# Designing a minibinder for a glycoside hydrolase family 13 Ig-like domain

The target is a bacterial glycoside hydrolase family 13 N-terminal Ig-like domain-containing protein.

Target sequence: MELTAIYHRPESEYAYLYKEDQLHIRIRTKINDVQKVILHYGDPFIFIEDKYEAKKEMTKVTSDALFDYWQITVSVDFLRIQYLFELLDKEGKGIFM

Starting binder: GEEEEIIIFIIFPEDDDDDGGYDRIVIILRIIRDENGRILDMRARVIIKNPRLFRRAREYLEFIARRYNAVINEIIFELQ

Predicted structure:
């Protein structure tokens, strides 16, 4: 997995609020390098011991010659959210970012 | 050690001066852990566009430090 090709930045086209209750999230990976991207998300001030409240698979929405682009829209029901990414390679080995 | 990055959005309802959305505090929290899961280092970058949120952002960082039972070794504030 090519770590230097992975890109995410909040407060950009890669993460922005649409209305007060929807967060658009995008992450970039090297073309054909990452098999699955899972967003883990939940409330930053209610910690569940074993993990975030929710996880959802992101969708590969487009690609160019160098990169794959993954996207999801999640609801922000209580005006706060935390998230991180789990990236799985073709062998099923994962990293958290 | 293993490094993880957690993104936190805290959103404040409608603001009269808001040109393109709602006021918010965005925290980029970086945590480095040892092999046993113990926190070795925790650092924060905080993005705000409204300086009136600075005190509120510090309050959230103090809460985060308490919940992780760790010290935030470096805090960087980024104004729009």
């Amino acid at each position: 997995m090519e770590l230097t090709a992975i890109y995410h930045r909040p407060e950009s086209e890669y993460a922005y609020l649409y209305k007060e209750d929807q967060l658009h999230i995008r992450i970039r990976t090297k073309i054909n390098d990452v098999q699955k991207v899972i967003l883990h998300y939940g409330d930053p001030f209610i910690f569940i011991e074993d993990k975030y409240e929710a996880k959802k698979e992101m969708t590969k929405v487009t690609s160019d010659a160098l990169f794959d682009y993954w996207q999801i829209t999640v609801s922000v029901d209580f005006l706060r959210i935390q998230y991180l990414f789990e990236l799985l390679d073709k062998e099923g080995k994962g990293i958290f970012m | 050690g293993e490094e993880e990055e957690i993104i936190i959005f805290i959103i404040f309802p409608e603001d009269d001066d808001d040109d393109g959305g709602y006021d918010r505090i965005v925290i980029i929290l970086r945590i480095i852990r040892d092999e046993n899961g113990r926190i070795l280092d925790m650092r924060a970058r905080v993005i705000i566009k409204n300086p009136r949120l600075f005190r509120r952002a510090r309050e959230y960082l103090e809460f985060i430090a308490r919940r992780y039972n760790a010290v935030i070794n470096e805090i960087i504030f980024e104004l729009q």

All structures here are computer models, and every binding outcome is predicted from them rather than measured.

## The first strand and a loop arginine

What happens with E5Q, at a glutamate in the binder's first strand that only grazes target Y83, L84 and M97?

The modelled interaction gets much weaker, and the starting design remains the parent. The candidate cannot be placed reliably on the target. Such faint original contacts do not explain so large an effect.

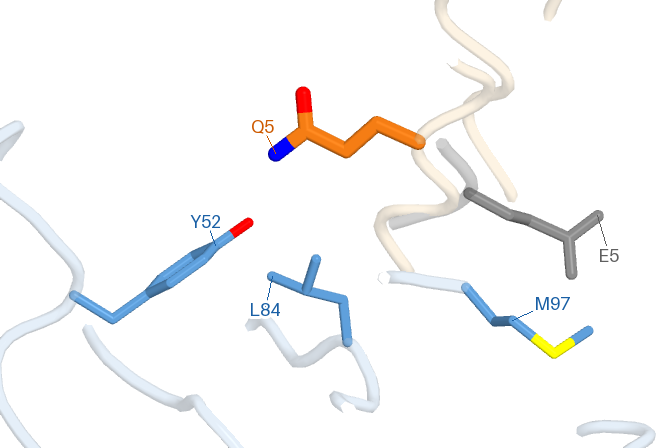
E5Q laid onto the parent's pose near target Y52, L84 and M97, with the old side chain gray, the new one orange and target residues blue. Throughout, dashed lines are the polar contacts of just the one model drawn; a bond that most other predictions lack is treated as absent in the text.

Binder R24, in a loop, lies against target E11 and forms a salt bridge with it. How does R24Q fare?

It is strongly disfavored by the calculation and is dropped. No dependable binding arrangement emerges, probably because neutral glutamine cannot replace the charge pairing.

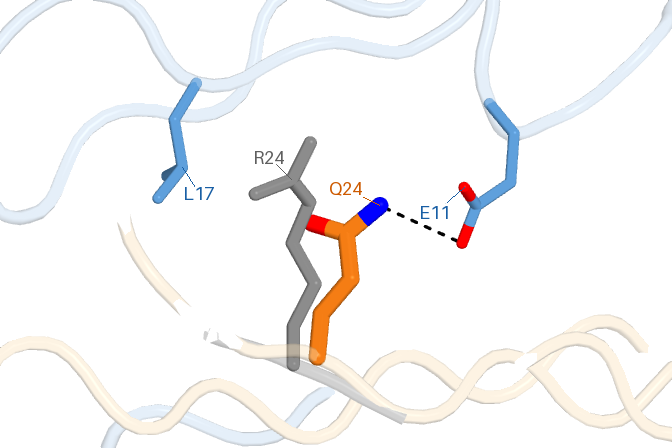
R24Q with target E11 and L17.

## The helix and the loops

On the binder's helix, R67 rests against target F47. What does R67F do?

The candidate is expected to be a weaker binder, so the parent stays. The phenylalanine meets target F45 and I48 instead. Although this patch is hydrophobic, a large, rigid ring may fit it poorly from here.

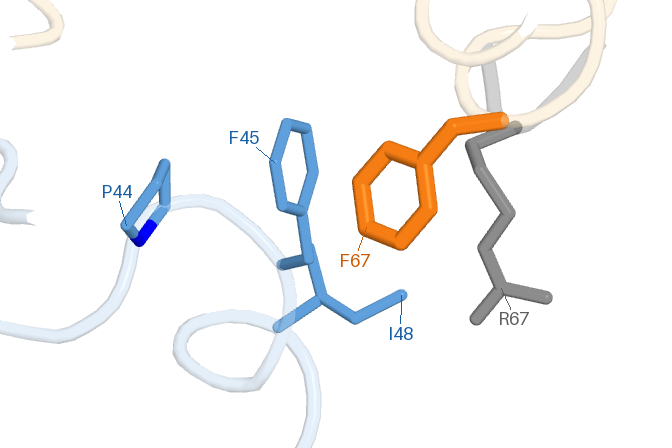
R67F, with the parent laid onto the new pose, beside target P44, F45 and I48.

The binder's neighboring Y68 makes only glancing contact with target Q82. What follows from Y68R?

The modelled interaction gets stronger, and this candidate becomes the parent. R68 lies against target I48 and hydrogen-bonds to target Q82, while binder Y22 gains a hydrogen bond to target E20. Arginine's flexibility probably lets it reach a polar partner that tyrosine hardly engaged.

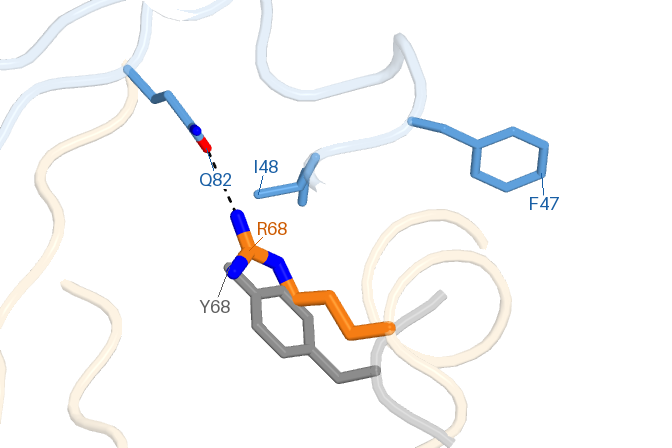
Y68R with target F47, I48 and Q82.

Does D15P matter, at a binder loop position with no lasting hold on the target?

The predicted binding is about the same, and the substitution is not kept. Proline makes no consistent contact either. Binder R68 loses its contact with target I48, apparently at little cost.

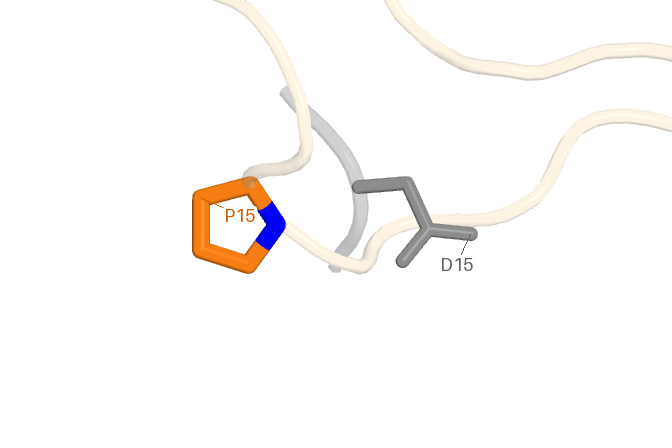
D15P, with no target residue close enough to draw.

Binder loop residue Y22 touches target K19 and E20, hydrogen-bonding to the latter. What is the effect of Y22R?

The calculation has no clear preference, so tyrosine stays. Arginine contacts target E20 and hydrogen-bonds to its backbone, and binder F9 picks up target A15. This looks like an even exchange of contacts.

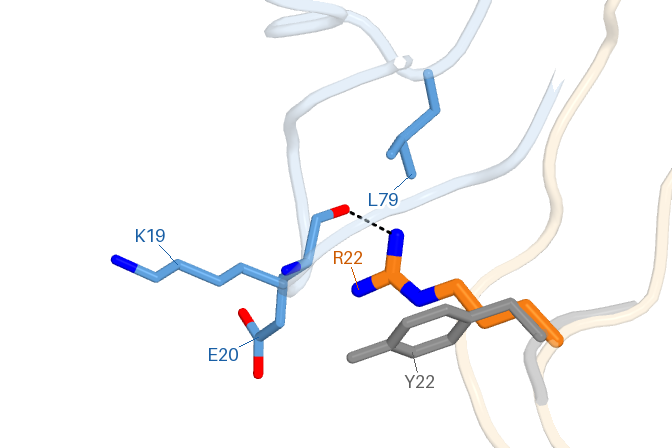
Y22R with target K19, E20 and L79.

In the current parent, binder R67 hydrogen-bonds to the backbone of target F45. How does R67V compare?

It is favored by the calculation and joins Y68R in the parent. Valine itself only brushes target P44 and F45. Elsewhere, binder F9 trades target P10 and Y83 for A15, and binder Y22 leaves target K19 for L17, hydrogen-bonding to its backbone. Given the phenylalanine result, compact size may matter more than hydrophobicity alone, perhaps by letting the binder settle differently.

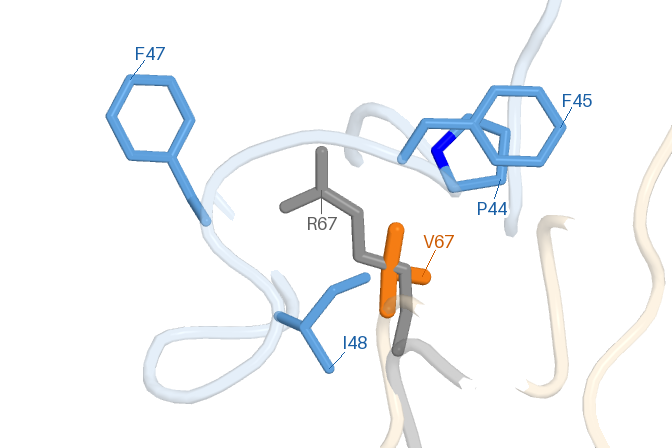
R67V with target P44, F45, F47 and I48.

## The strand and helix near target P44 and F45

Binder I8, in the first strand, sits against target P44 and Q82. What comes of I8T?

This candidate is expected to be a much weaker binder and is set aside. The model finds no trustworthy placement for it. The smaller, polar threonine probably cannot supply isoleucine's hydrophobic contact at this site.

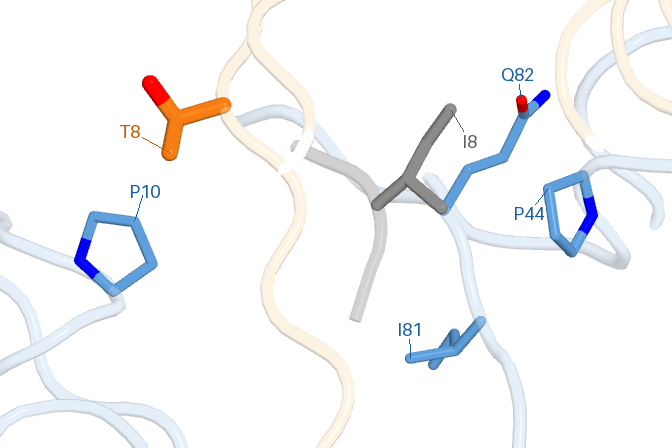
I8T laid onto the parent's pose, with target P10, P44, I81 and Q82.

What about I8T/F63R, which changes both the binder isoleucine at target P44 and Q82 and a helix phenylalanine touching target F45?

The modelled interaction gets stronger, and both substitutions enter the parent. The binder shifts so that its first strand pairs with the target one residue out of step with the old arrangement. T8 takes over from binder I7, contacting target P10 and Y83 and forming a backbone hydrogen bond with Y83. Binder F9 now covers target P44 and Q82, and binder I10 reaches target P10. R63 still touches target F45, though close to the like charge of target R80.

The new register may explain why threonine is now acceptable, since another hydrophobic residue fills its former site. F63R is not tested alone, so the gain belongs to the pair.

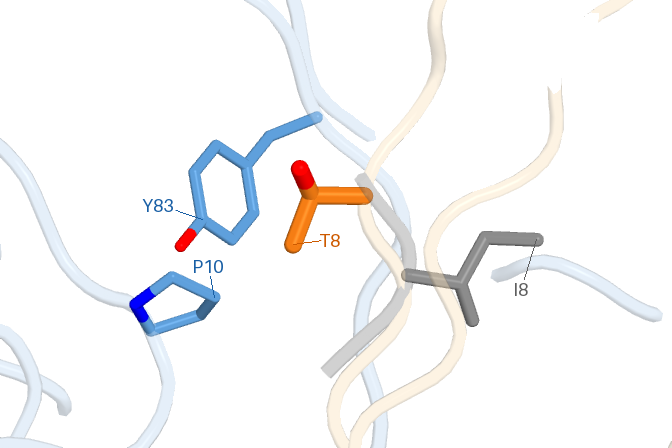
I8T, with the previous parent laid onto the new pose, beside target P10 and Y83.

## The edges of the interface

Binder E14, in the loop after the first strand, leans on target L79. How does the calculation respond to E14P?

It finds little difference, and the parent is retained. Proline does not maintain the contact, which suggests that this contact contributes little.

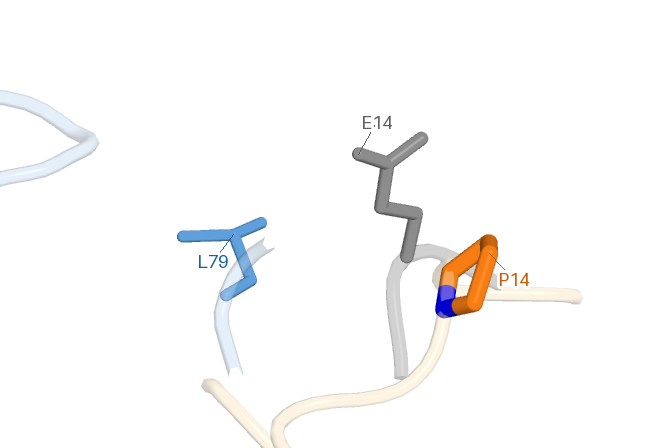
E14P with target L79.

What does A65Q change, at a binder helix position that does not regularly meet the target?

Predicted binding holds level, and alanine stays. Glutamine finds no steady partner either, which probably explains the indifference.

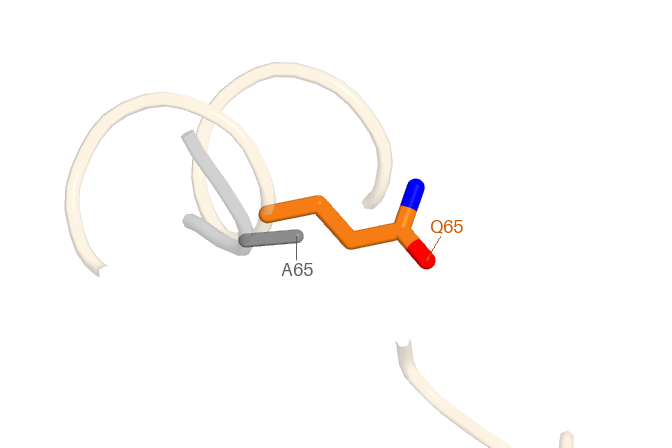
A65Q, with no target residue near enough to show.

Neither D16 in the binder's loop nor R56 in its helix consistently touches the target. What results from D16E/R56E?

The candidate is expected to bind about as well as the parent and is not carried forward. Neither glutamate gains a lasting contact, so even the charge reversal seems to matter little here.

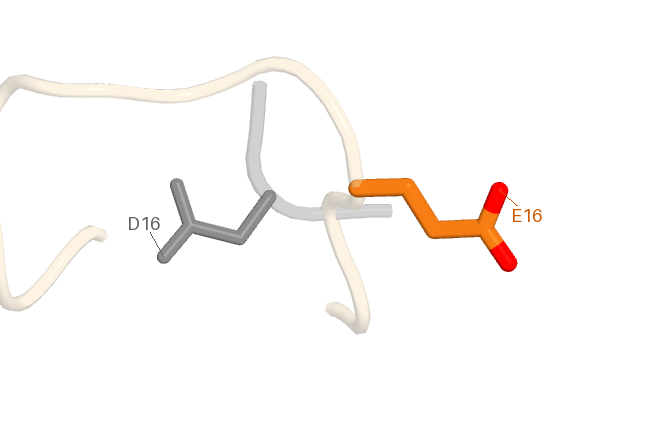
D16E, with the parent laid onto the new pose and no target residue within drawing range.

## The paired strand and the surface around target P10

Binder I10 nestles against target P10, I81 and Y83, and its backbone hydrogen-bonds to that of I81. What happens with I10A?

The modelled interaction gets weaker, so isoleucine stays. Alanine preserves the backbone bond but loses the side-chain packing, the likely cause. Binder Y22 and R24 gain hydrogen bonds to the backbones of target L17 and E11, respectively, and binder I28 reaches target P10, but these do not compensate.

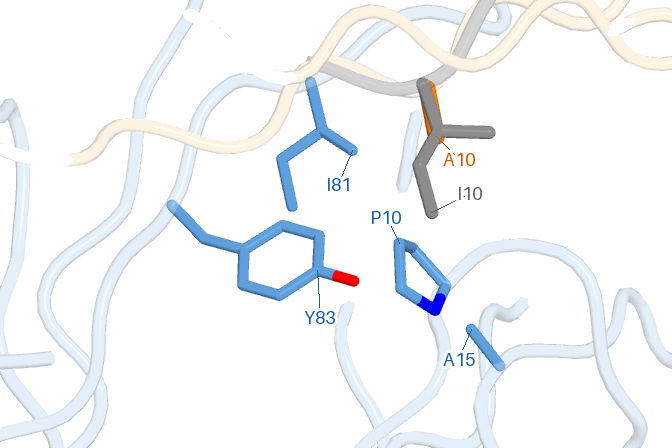
I10A with target P10, A15, I81 and Y83.

Binder E5 now rests on target L84. How does E5R fare?

The modelled interaction is essentially unchanged, and the parent stands. Arginine contacts target F96 instead. A negative charge seems unnecessary here in this pose, which cautions against reading the E5Q result, obtained in a different parent, as a simple charge requirement.

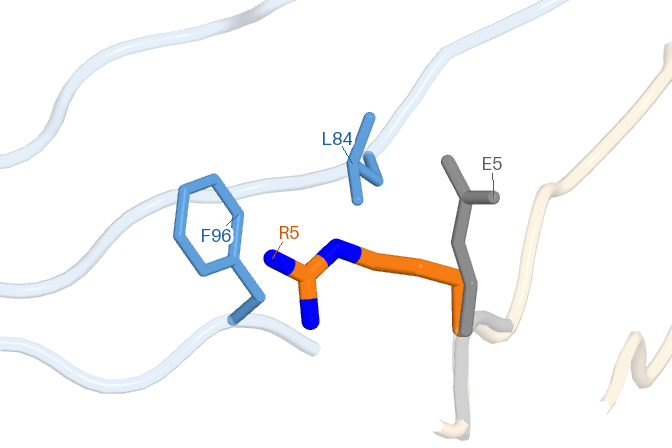
E5R with target L84 and F96.

What is predicted for E5R/A65Q, which changes the binder glutamate at target L84 together with the helix alanine that has no regular partner?

The pair is neither favored nor disfavored, and it is not adopted. This time R5 just skims target L84, while Q65 remains unengaged. Nothing suggests that the substitutions cooperate.

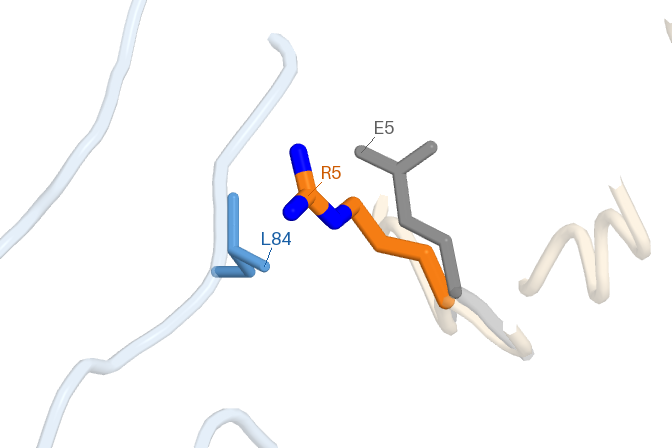
E5R with target L84.

In this parent, binder R24 lies along target E11 and hydrogen-bonds to the backbone at target P10, S12 and A15. What does R24E do?

It is disfavored by the calculation, and arginine is retained. Glutamate loses those bonds and scarcely reaches target P10 and E11, although binder I28 gains contact with P10. Its side chain cannot donate hydrogen bonds to backbone carbonyls and may be repelled by target E11. Together with R24Q, this points to a need for a long, positively charged donor.

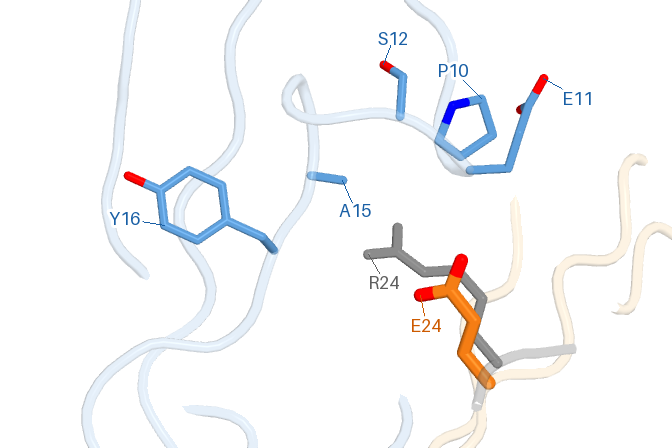
R24E with target P10, E11, S12, A15 and Y16.

How does I10M compare with the parent, whose isoleucine fits against target P10, I81 and Y83?

A weaker binder is expected, and the substitution is dropped. Methionine keeps the backbone bond to target I81 and contacts target P10, A15, L23 and Y83, but no longer packs against I81. Binder Y22 gains a hydrogen bond to the backbone of target L17, and binder I28 and Q80 reach target P10 and E11, respectively. Wider contact need not mean a better fit: with alanine also disfavored, the site seems to prefer isoleucine's branched bulk.

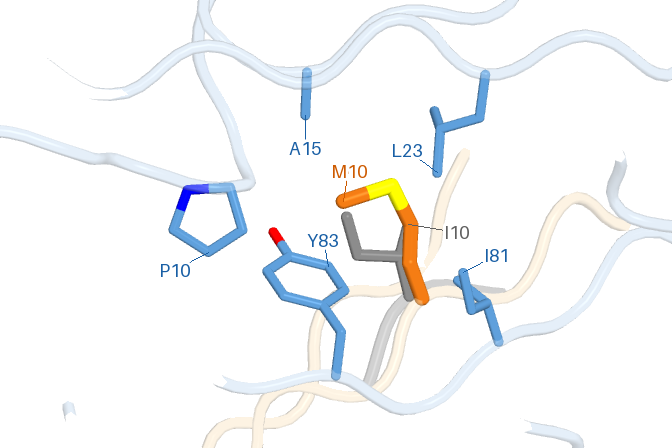
I10M with target P10, A15, L23, I81 and Y83.

Binder I11, at the end of the first strand, lies against target R80. What follows from I11P?

The modelled interaction weakens, and the parent is kept. The binder shifts, bringing proline against target L17 and L79. Binder I6 meets target Q82, and binder I7 takes back from T8 the contacts with target P10 and Y83, including the backbone bond. This resembles the starting register. Proline restricts the backbone and lacks an amide hydrogen, so it may be incompatible with the parent's strand pairing.

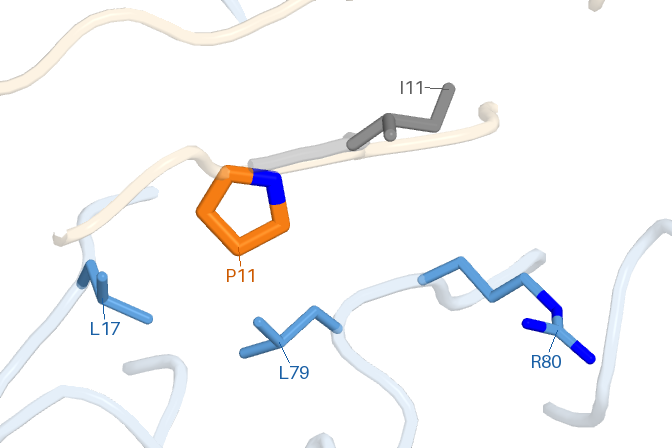
I11P, with the parent laid onto the new pose, beside target L17, L79 and R80.

## What this target wants from a binder

The best design overall carries I8T/F63R/R67V/Y68R. Its interface is modelled with confidence, and it is expected to be a much stronger binder than the starting design.

Final sequence: GEEEEIITFIIFPEDDDDDGGYDRIVIILRIIRDENGRILDMRARVIIKNPRLFRRAREYLERIARVRNAVINEIIFELQ

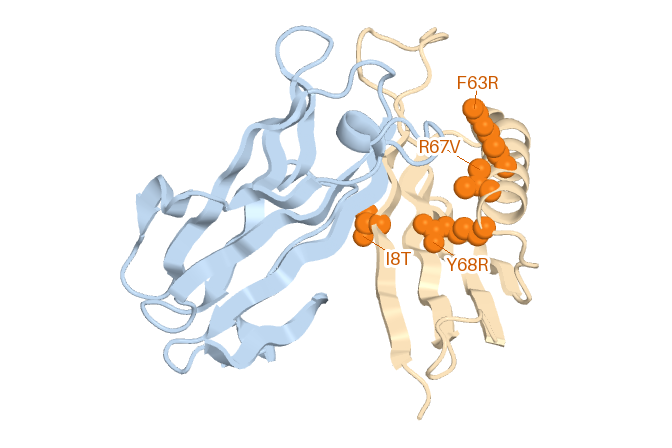
The whole final complex, with the target pale blue, the binder pale orange and the side chains that differ from the start as orange spheres.

The predictions favor a binder strand that pairs with the target's backbone, with binder T8, I10 and the adjoining loop residue F12 bonded to target Y83, I81 and L79, respectively. Hydrophobic side chains accompany this pairing: binder F9 covers target P44 and Q82, and binder F12 meets target L17, L23 and L79. At binder position 10, branched isoleucine is preferred to both alanine and methionine.

Beside the strand, the calculations favor arginine at binder position 24, where it lies along target E11 and donates hydrogen bonds to the nearby backbone. On the helix, binder Y60, R63 and I64 gather around target F45, with R63 supported only in combination with T8. Compact valine is favored at position 67, beside target F47, and arginine at position 68, within hydrogen-bonding reach of target Q82.

The predictions argue against glutamine or glutamate at binder position 24, phenylalanine at 67, proline at 11 and I8T on its own. E5Q is strongly disfavored in the starting design for unclear reasons, whereas E5R later makes little difference. The substitutions tried at binder positions 14, 15, 16, 22, 56 and 65 offer no clear predicted gain.